# A nanobody on the concave strands of an actinobacterial toxin

Target, the toxin component of a toxin-antitoxin system from Actinomycetota: MASERVFVLDQVPQRHPNVTKDDAATAWNHCLACTPAFDKDPDRYIAIGIDGKGRYVELVVIRKPGGLWLVIHAQTPPEQDIKRRLGFGRGN

Starting binder, a nanobody (VHH): QVQLVESGGGSVQAGGSLRLSCAASGVIFSIKNMGWFRQAPGKQREFVAAILLKTGITYYADSVKGRFTITRDNAKNTMYLQMDSLKPEDTAVYYCNALVLDPDGPPYMYWGQGTQVTVSS

Modelled complex:
């Protein structure tokens, strides 16, 4: 059994069709860095992971009760400010 | 709840090799991945390498691919970074990190104190 459950919103591939639901879920399961988003939502996190195609994927996830992660945003490549926040500077 | 201790930094000439170690202690069964970041003076911290502890899958920044190798010794709870074909641009403080995903709490990234690597021409 996986230690975490993940659900990807339909809006993710709708907004960024080059990142499928499976790509986003894989990137979360292969998360390399994660930090609080520092906005008004205390259960929201930003992350960078790697999908099954070897791409760095920027994620926004929400922590839900019962060990569930809800992916509300995914894109590749990550935005530069997200890379800086998570330690993925210019060489990444 | 997790402590990370780096060792193995030092000075070498370009083309040389170094092996960094990171020993983990504390609540280590909660660690999802371990990795290395580095920071040169006046520059942002950058990702170097990571290993996913459940699967053993590894990832590398493009700048180090083919030259650096991350491995783990489960018996010692220690992660290694073998750095070959070192270049002056690899000069930095190298930080070991661990990402913890607690099912009941927020994700947390733990960091070591860092170890200096200096590569001279």
């Amino acid at each position: 059994m996986a230690s975490e459950r993940v659900f990807v919103l339909d809006q993710v591939p709708q907004r960024h069709p080059n990142v499928t639901k499976d790509d986003a879920a894989t990137a979360w399961n292969h998360c390399l860095a994660c930090t609080p988003a520092f906005d008004k939502d205390p259960d929201r996190y930003i992350a960078i992971g790697i999908d099954g195609k070897g791409r760095y994927v920027e994620l926004v996830v929400i922590r839900k009760p019962g060990g569930l992660w809800l992916v509300i945003h995914a894109q590749t490549p990550p935005e530069q400010d997200i890379k800086r926040r998570l330690g993925f500077g210019r060489g990444n | 709840q997790v402590q990370l201790v780096e060792s193995g930094g030092g000075s070498v000439q370009a083309g040389g090799s170094l092996r960094l170690s990171c020993a983990a202690s504390g609540v280590i069964f909660s660690i999802k991945n371990m990795g290395w970041f580095r920071q040169a003076p006046g520059k942002q911290r950058e990702f170097v390498a990571a290993i996913l502890l459940k699967t053993g899958i590894t990832y590398y920044a493009d700048s180090v691919k083919g030259r650096f190798t991350i491995t783990r010794d489960n018996a010692k709870n220690t992660m290694y970074l073998q750095m070959d074909s070192l270049k002056p641009e690899d000069t930095a403080v190298y930080y070991c990190n661990a990402l913890v995903l607690d099912p009941d709490g927020p994700p947390y990234m733990y960091w070591g104190q860092g170890t200096q690597v200096t590569v001279s021409s």

Toxins of this class are normally held in check by a partner antitoxin. The site contacted here is largely nonpolar. It runs from Trp28 at the end of a helix, through the loop residues His30 and Cys31, into the strand Leu32-Ala33-Cys34. Tyr45, Ile50, Tyr56, Arg63 and Trp69 lie on neighboring strands, and Arg84 and the Gly87-Phe88 tail close one edge.

The starting nanobody covers this site with its CDRs and part of its framework. Phe37 and Phe47 pack against the target's tail, and Gln44 lies on Arg84. In CDR1, the Asn33 side chain hydrogen-bonds to the backbone of Cys31. CDR2 places Leu52 and Tyr59 near His30, while CDR3 sends Leu99, Leu101, Pro106, Pro107 and Met109 over the strands. Binder residues are numbered sequentially along the chain, not by an antibody scheme.

All structures and outcomes below are computed; no binding has been measured. Each mutant is compared with the reference, meaning the best design so far.

## 1. Gly105 to Pro

Gly105 sits in CDR3, where it only grazes the target's Arg63. The change replaces the most flexible residue with the most constrained one. The mutant is predicted to be advantageous and becomes the new reference. Pro105 makes no lasting contact with the target, so the gain does not come from a new touch at this position. A stiffer CDR3 loop is a plausible reason, though the contacts cannot confirm it.

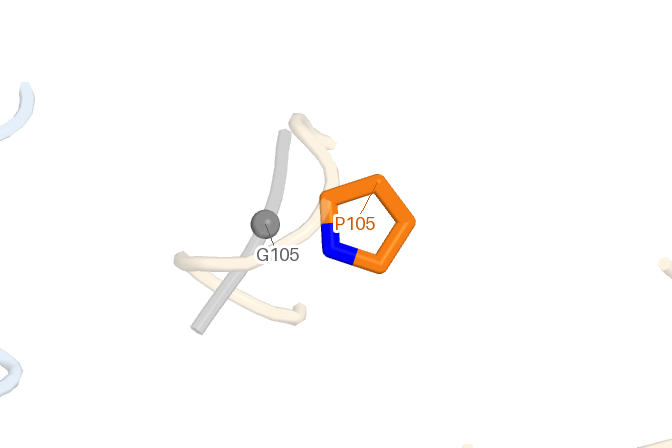
Gly105 to Pro in CDR3, with the old side chain in gray and the new one in orange; target residues would be blue, but none lies close enough to be drawn. The close-ups each come from a single predicted structure, whose polar contacts are dashed; the text follows the consensus of the predictions, so the two can differ.

## 2. Asn33 to Pro

In CDR1, the side chain of Asn33 hydrogen-bonds to the backbone of the target's Cys31. Proline cannot replace that bond with its own side chain. Predicted binding is essentially unchanged, and the reference stays as it was. Pro33 rests on Leu32 instead. Elsewhere, Leu99 reaches Ala33 and Cys34 and Leu101 reaches Cys31, while Pro106 leaves Tyr45. The new nonpolar contacts probably offset the lost hydrogen bond.

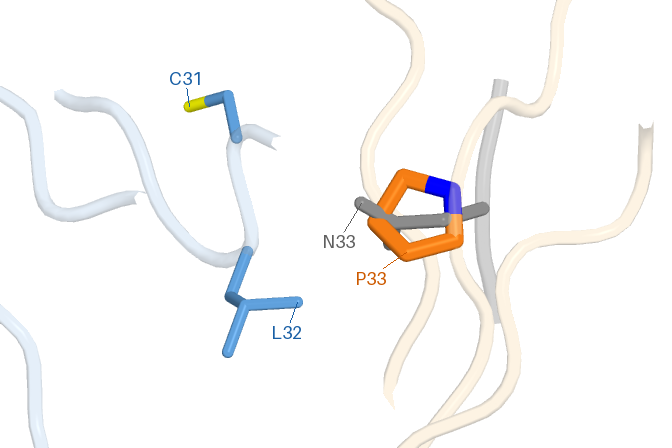
Asn33 to Pro, beside target residues Cys31 and Leu32.

## 3. Lys32 to Gln

Next door in CDR1, Lys32 forms a salt bridge with the target's Glu4. Glutamine is polar but carries no charge. The change is predicted to be strongly damaging, so the reference is kept. The model no longer places the mutant with confidence, which leaves no reliable new contacts to describe. Loss of the positive charge that pairs with Glu4 is the likely cause.

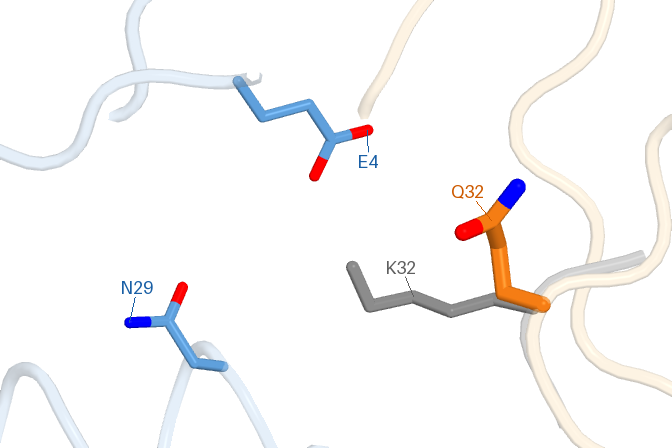
Lys32 to Gln, laid onto the earlier design's pose, near target residues Glu4 and Asn29.

## 4. Leu101 to Gly

Leu101, in CDR3, packs against Trp28 and Cys34 of the target. Glycine removes the side chain altogether. This mutant ranks lower than the reference, which is retained. Gly101 keeps no steady contact with the target. Pro106 now lies against Arg63, but the salt bridge between Lys32 and Glu4 disappears. The simplest inference is that the site loses nonpolar cover over Trp28 that the new contact does not replace.

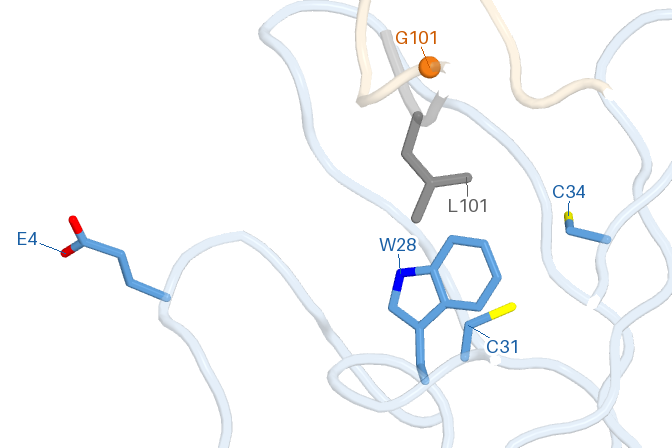
Leu101 to Gly, with target residues Glu4, Trp28, Cys31 and Cys34.

## 5. Asn33 to Met and Tyr59 to Leu

Two changes arrive together. Asn33 holds the backbone of Cys31 through its side chain, as before. Tyr59, in CDR2, hydrogen-bonds to the target's His30 and packs on His30, Leu32 and Ile50. The double mutant is predicted to impair binding severely, and the reference does not change. Its placement on the target is no longer reliable. Both changes swap a hydrogen-bonding side chain for a purely nonpolar one, which may be the problem, but the pair cannot show which change does the harm.

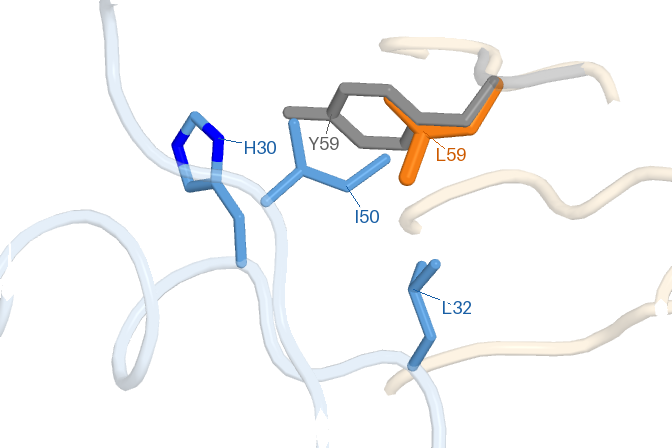
Tyr59 to Leu, laid onto the earlier design's pose, near target residues His30, Leu32 and Ile50.

## 6. Leu52 to Met and Leu101 to Ile

Here a CDR2 change is paired with one in CDR3. Leu52 packs on the target's His30, and Leu101 packs on Trp28 and Cys34. Both replacements stay nonpolar and similar in size. The mutant ranks higher and becomes the new reference. Met52 remains on His30, while Ile101 touches Trp28, Cys31 and Trp69. The broader contact at 101 may contribute, but the two changes were made together, so neither can be credited alone.

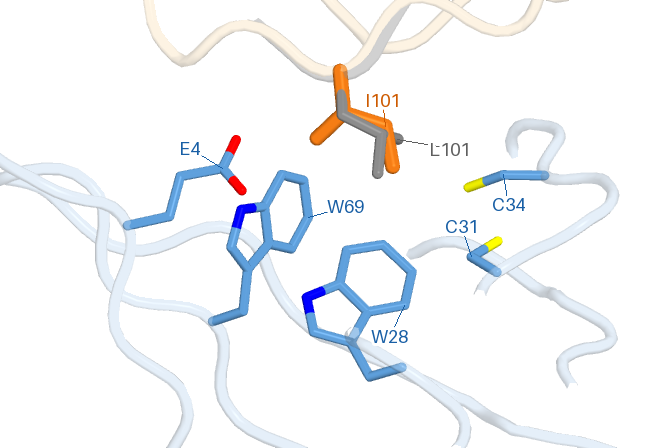
Leu101 to Ile, with target residues Glu4, Trp28, Cys31, Cys34 and Trp69.

## 7. Ile57 to Val

Ile57 lies toward the end of CDR2 and makes only slight contact with the target's His30. Valine has the same branched, nonpolar character with one carbon fewer. Predicted binding is reduced, and the reference carries on unaltered. Val57 has no steady contact with the target. Losing so slight a touch hardly seems enough to account for the drop, and the contacts offer no fuller explanation.

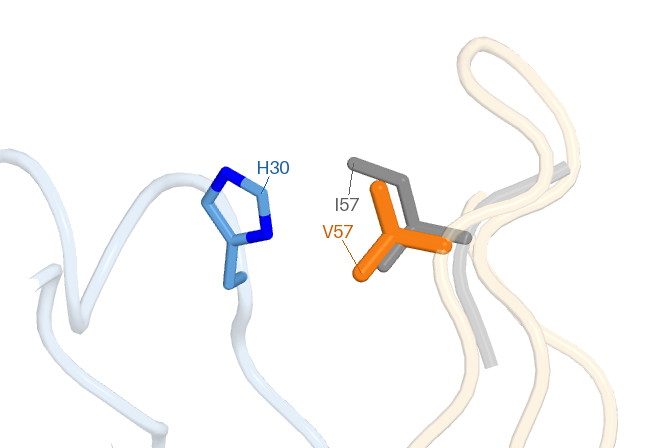
Ile57 to Val, beside target residue His30.

## 8. Ile57 to Glu

The same CDR2 position now receives a longer, negatively charged side chain in place of the isoleucine that skims His30. The mutant is again predicted to be damaging, and the reference holds. Glu57 does form a hydrogen bond with His30, but the backbone hydrogen bond from Pro103 to the target's Arg63 is lost. The new bond evidently does not compensate, perhaps because it comes with the loss of an anchor in CDR3.

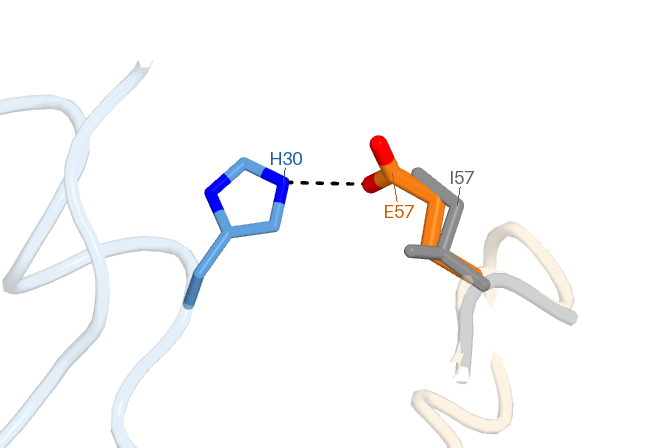
Ile57 to Glu, beside target residue His30.

## 9. Pro105 to Arg and Tyr108 to Lys

Both changes fall in CDR3, and both bring in positive charge. Pro105 lightly touches the target's Arg63, and Tyr108 has no steady contact with the target. The mutant ranks far lower, leaving the reference in place. The nanobody also settles in a different pose, with Arg105 just reaching Asn29 and Lys108 packing on Glu4. Two added charges may disfavor the original arrangement over this largely nonpolar site, but the separate effects cannot be told apart.

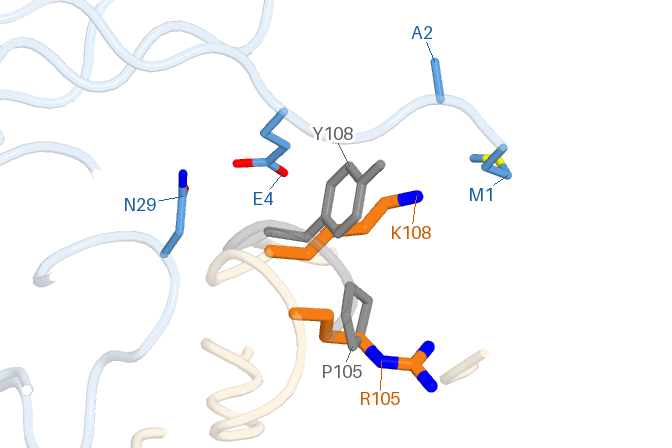
Pro105 to Arg and Tyr108 to Lys, with the old binder laid onto the new pose, near target residues Met1, Ala2, Glu4 and Asn29.

## 10. Leu99 to Ala

Leu99 begins the CDR3 contact surface, packing on Cys31 and Leu32 of the target. Alanine keeps the nonpolar character but removes most of the bulk. The prediction is a large loss of binding, and the reference stands. No dependable pose remains for the mutant. The shortened side chain probably leaves Cys31 and Leu32 poorly covered.

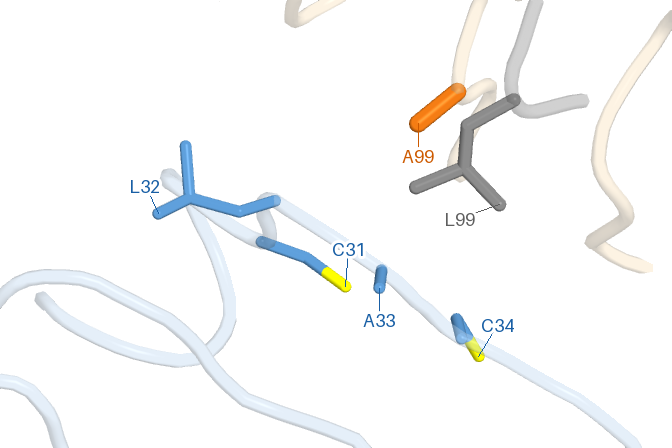
Leu99 to Ala, with target residues Cys31, Leu32, Ala33 and Cys34.

## 11. Ala50 to Leu

Ala50, at the start of CDR2, just brushes the target's Leu32. Leucine offers a much larger nonpolar side chain at the same point. It is predicted to be severely damaging, and the reference is kept. Leu50 does pack on Leu32, but Phe47 gives up its own contact there and Lys32 leaves Asn29. The added bulk probably displaces neighbors that already fit well.

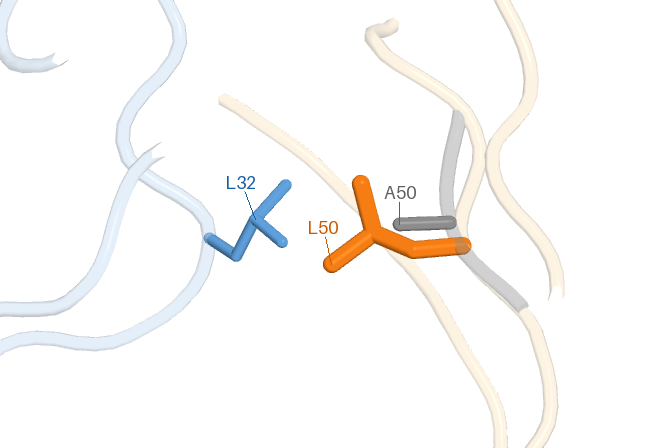
Ala50 to Leu, beside target residue Leu32.

## 12. Pro107 to Ile

Pro107 sits deep in the CDR3 contact, against Cys34, Tyr45 and Trp69 of the target. Isoleucine is also nonpolar, but it is more flexible and shaped differently. Predicted binding falls sharply, so the reference is unchanged. Ile107 keeps all three contacts and adds Trp28, yet the backbone hydrogen bond from Pro103 to Arg63 is gone. Local contact is clearly not the whole story; proline's rigidity may help hold the loop in place.

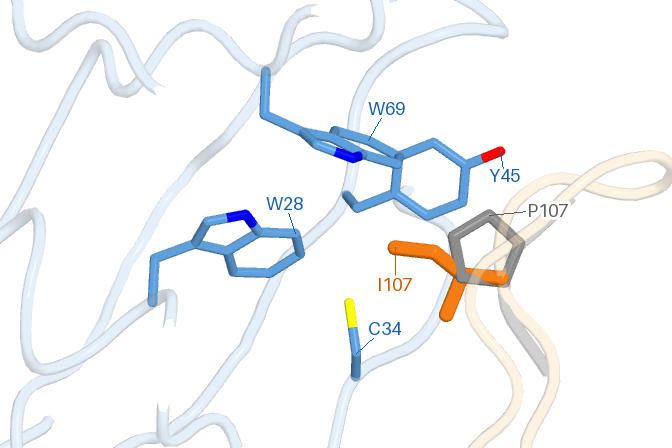
Pro107 to Ile, with target residues Trp28, Cys34, Tyr45 and Trp69.

## 13. Met109 to Tyr

Near the end of CDR3, Met109 packs on the target's Ala33. Tyrosine is larger, aromatic and able to hydrogen-bond. The mutant is predicted to bind much less well, and the reference remains. Tyr109 still packs on Ala33, and its side chain hydrogen-bonds to the backbone of Leu32 and Cys34. Pro103, however, loses its backbone hydrogen bond to Arg63. The larger ring may be accommodated only at the expense of the rest of the loop.

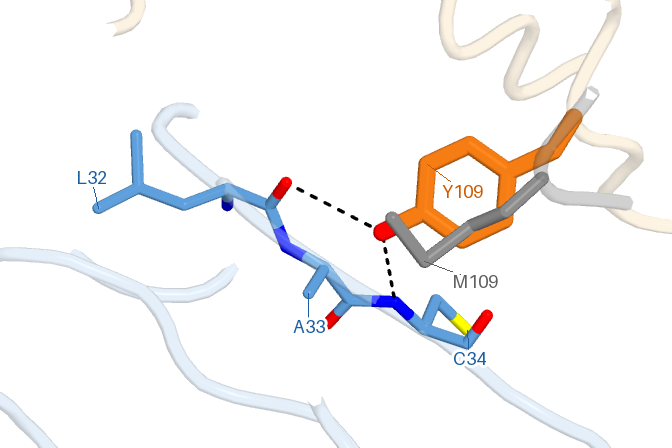
Met109 to Tyr, with target residues Leu32, Ala33 and Cys34.

## 14. Ile57 to Asp

Position 57 in CDR2 changes once more, from the isoleucine that grazes His30 to a short, negatively charged side chain. This mutant ranks lower, and the reference survives. Asp57 touches His30 as lightly as isoleucine did, and nearby Tyr60 gains a backbone hydrogen bond to the target's Tyr56. The contacts therefore give no reason for the decline.

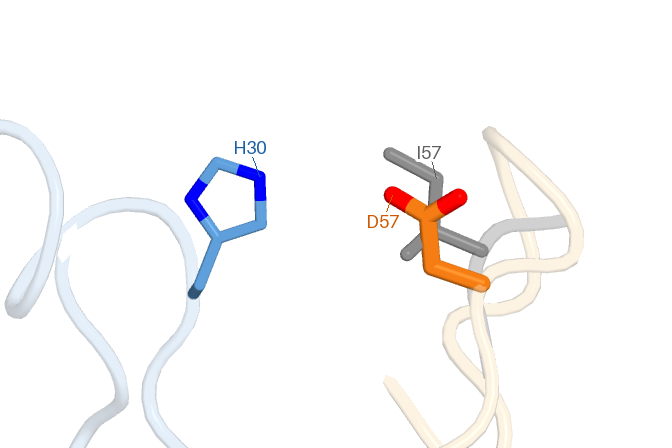
Ile57 to Asp, beside target residue His30.

## 15. Ile101 to Lys and Asp102 to Trp

Two adjacent CDR3 residues change. Ile101 packs on Trp28, Cys31 and Trp69 of the target, while Asp102 only skims Arg63. The double mutant is predicted to be highly damaging, and the reference is retained. Lys101 keeps Trp28, adding a side-chain hydrogen bond to its backbone, but loses Cys31 and Trp69. Trp102 packs on Met1 and Ala2, Asp104 forms a salt bridge with Arg63, and Lys32 leaves Asn29. Putting a charge where a nonpolar side chain sat is a likely cost, although the tryptophan may share the blame.

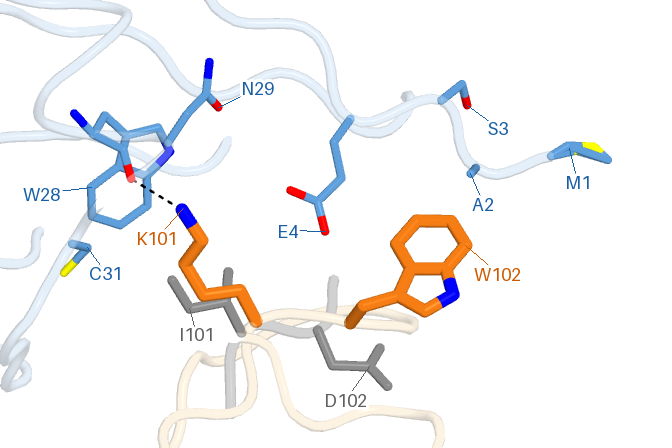
Ile101 to Lys and Asp102 to Trp, with target residues Met1, Ala2, Ser3, Glu4, Trp28, Asn29 and Cys31.

## 16. Asn33 to Ile

Asn33 in CDR1 is changed on its own, from the side chain that hydrogen-bonds to the backbone of Cys31 to a branched, nonpolar one. The mutant ranks far below the reference, which stays. Ile33 packs on Leu32 and the hydrogen bond is lost. Proline made the same exchange at little predicted cost, in an earlier reference, so the lost bond alone does not explain this result.

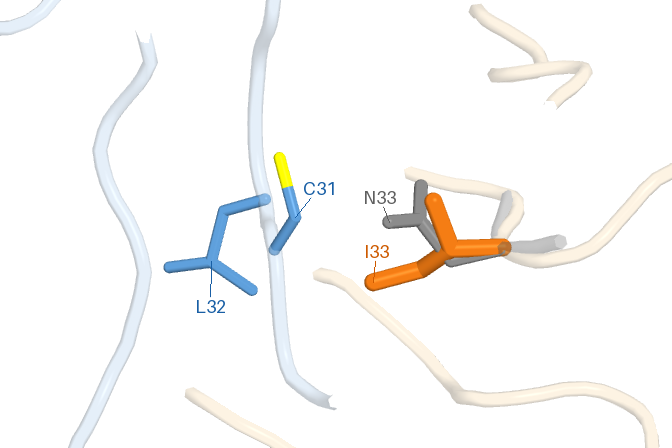
Asn33 to Ile, beside target residues Cys31 and Leu32.

## 17. Ile101 to Gln

This single change replaces the isoleucine that covers Trp28, Cys31 and Trp69 with an uncharged polar side chain. Predicted binding is greatly reduced, and the reference is not replaced. Gln101 holds on to Trp28 only. A salt bridge between Asp104 and the target's Arg63 appears but does not rescue the mutant. A polar side chain probably suits this nonpolar patch poorly.

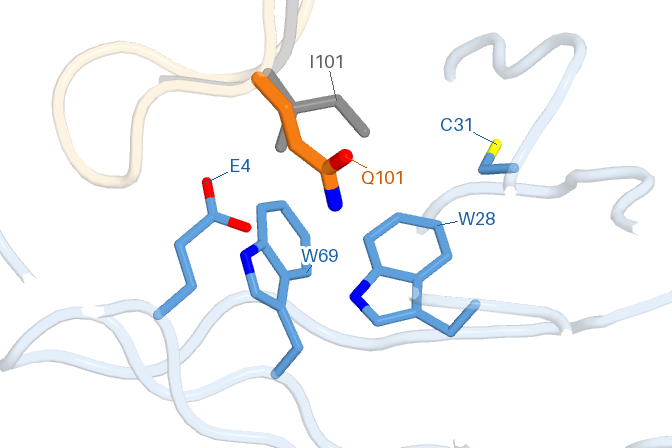
Ile101 to Gln, with target residues Glu4, Trp28, Cys31 and Trp69.

## 18. Met52 to Phe

Met52, in CDR2, packs on the target's His30. Phenylalanine exchanges a flexible chain for a flat aromatic ring. The change is predicted to improve binding, and the mutant becomes the new reference. Phe52 covers His30, Cys31 and Leu32, while Arg45 in the framework now packs on Gly87. Wider nonpolar and aromatic contact is the likely reason.

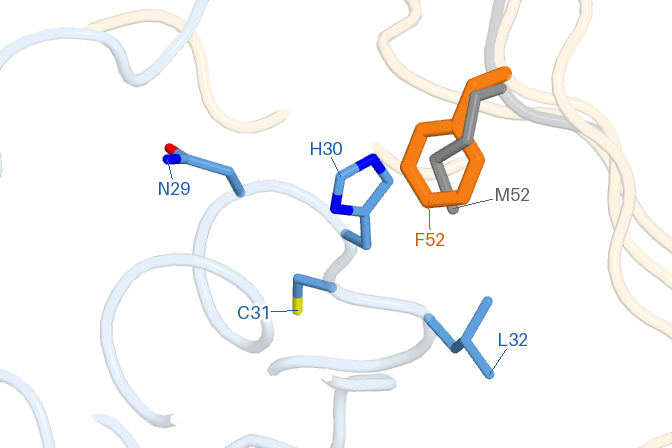
Met52 to Phe, with target residues Asn29, His30, Cys31 and Leu32.

## 19. Pro107 to Tyr

Pro107 again rests on Cys34, Tyr45 and Trp69, and this time a large aromatic residue takes its place. The mutant is predicted to be severely damaging, and the reference stands. Tyr107 keeps only Cys34. Pro106 moves onto Trp69, and Pro103 loses its backbone hydrogen bond to Arg63. As with isoleucine, the likely problem is losing proline's compact, rigid shape.

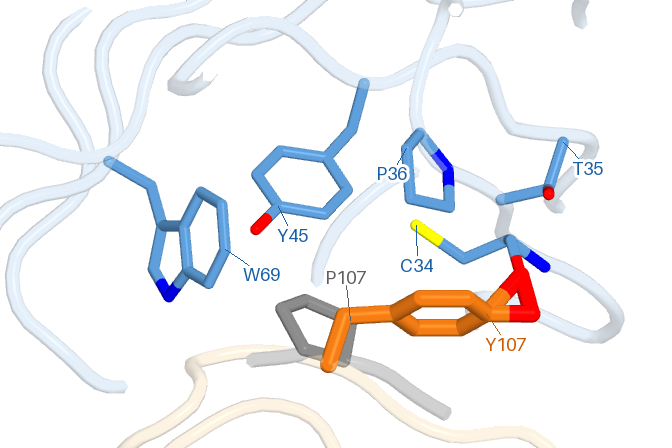
Pro107 to Tyr, with target residues Cys34, Thr35, Pro36, Tyr45 and Trp69.

## The final design

The best design overall is the mutant from section 18. It carries Phe52, Ile101 and Pro105, and is predicted to rank far above the starting nanobody, with a confidently modelled interface.

Final binder: QVQLVESGGGSVQAGGSLRLSCAASGVIFSIKNMGWFRQAPGKQREFVAAIFLKTGITYYADSVKGRFTITRDNAKNTMYLQMDSLKPEDTAVYYCNALVIDPDPPPYMYWGQGTQVTVSS

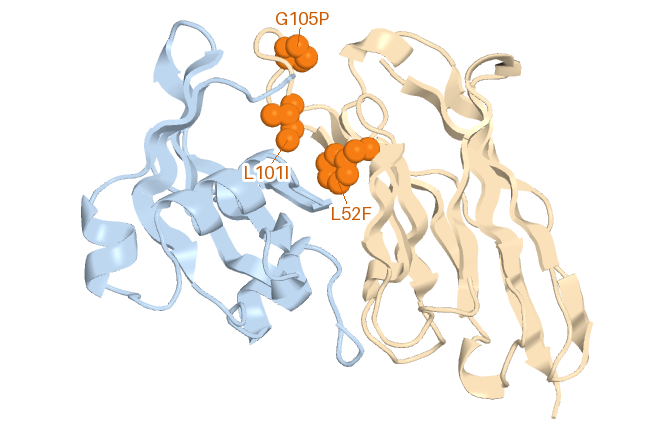
The whole final complex, with the target in pale blue, the binder in pale orange and the side chains that differ from the start as orange spheres.

## What this target wants from a binder

The predictions favor a nonpolar surface, closely fitted over the strand from Cys31 to Cys34 and the two tryptophans, Trp28 and Trp69. In CDR3, position 99 needs the bulk of leucine. Position 101 needs a nonpolar side chain: glycine and glutamine both rank lower, and lysine fails alongside Trp102. Isoleucine's edge over leucine there remains unproven, because it arrived with Met52. Position 52 in CDR2 favors a broad aromatic, since phenylalanine improves on methionine by itself.

Fit matters as much as contact. Position 50 should stay small, position 107 should stay proline, and Met109 should not give way to tyrosine. Several of these damaging changes keep or even add local contacts. Many also lose the backbone hydrogen bond from Pro103 to Arg63, which makes that bond worth watching, though its loss may be a symptom rather than a cause. Proline at 105 is favored over glycine, probably through the loop's shape.

Polar groups help in particular places. Lysine at 32 is strongly preferred over glutamine, beside Glu4 and Asn29. Asparagine at 33 suits the Cys31 backbone; proline is tolerated there, but isoleucine is not. Ile57 is best left alone, for reasons the contacts do not reveal. Tyr59, Asp102 and Tyr108 changed only alongside other residues, so their own preferences stay open. The framework contacts of Phe37, Gln44 and Phe47 were never varied; they are sensible to keep, but untested.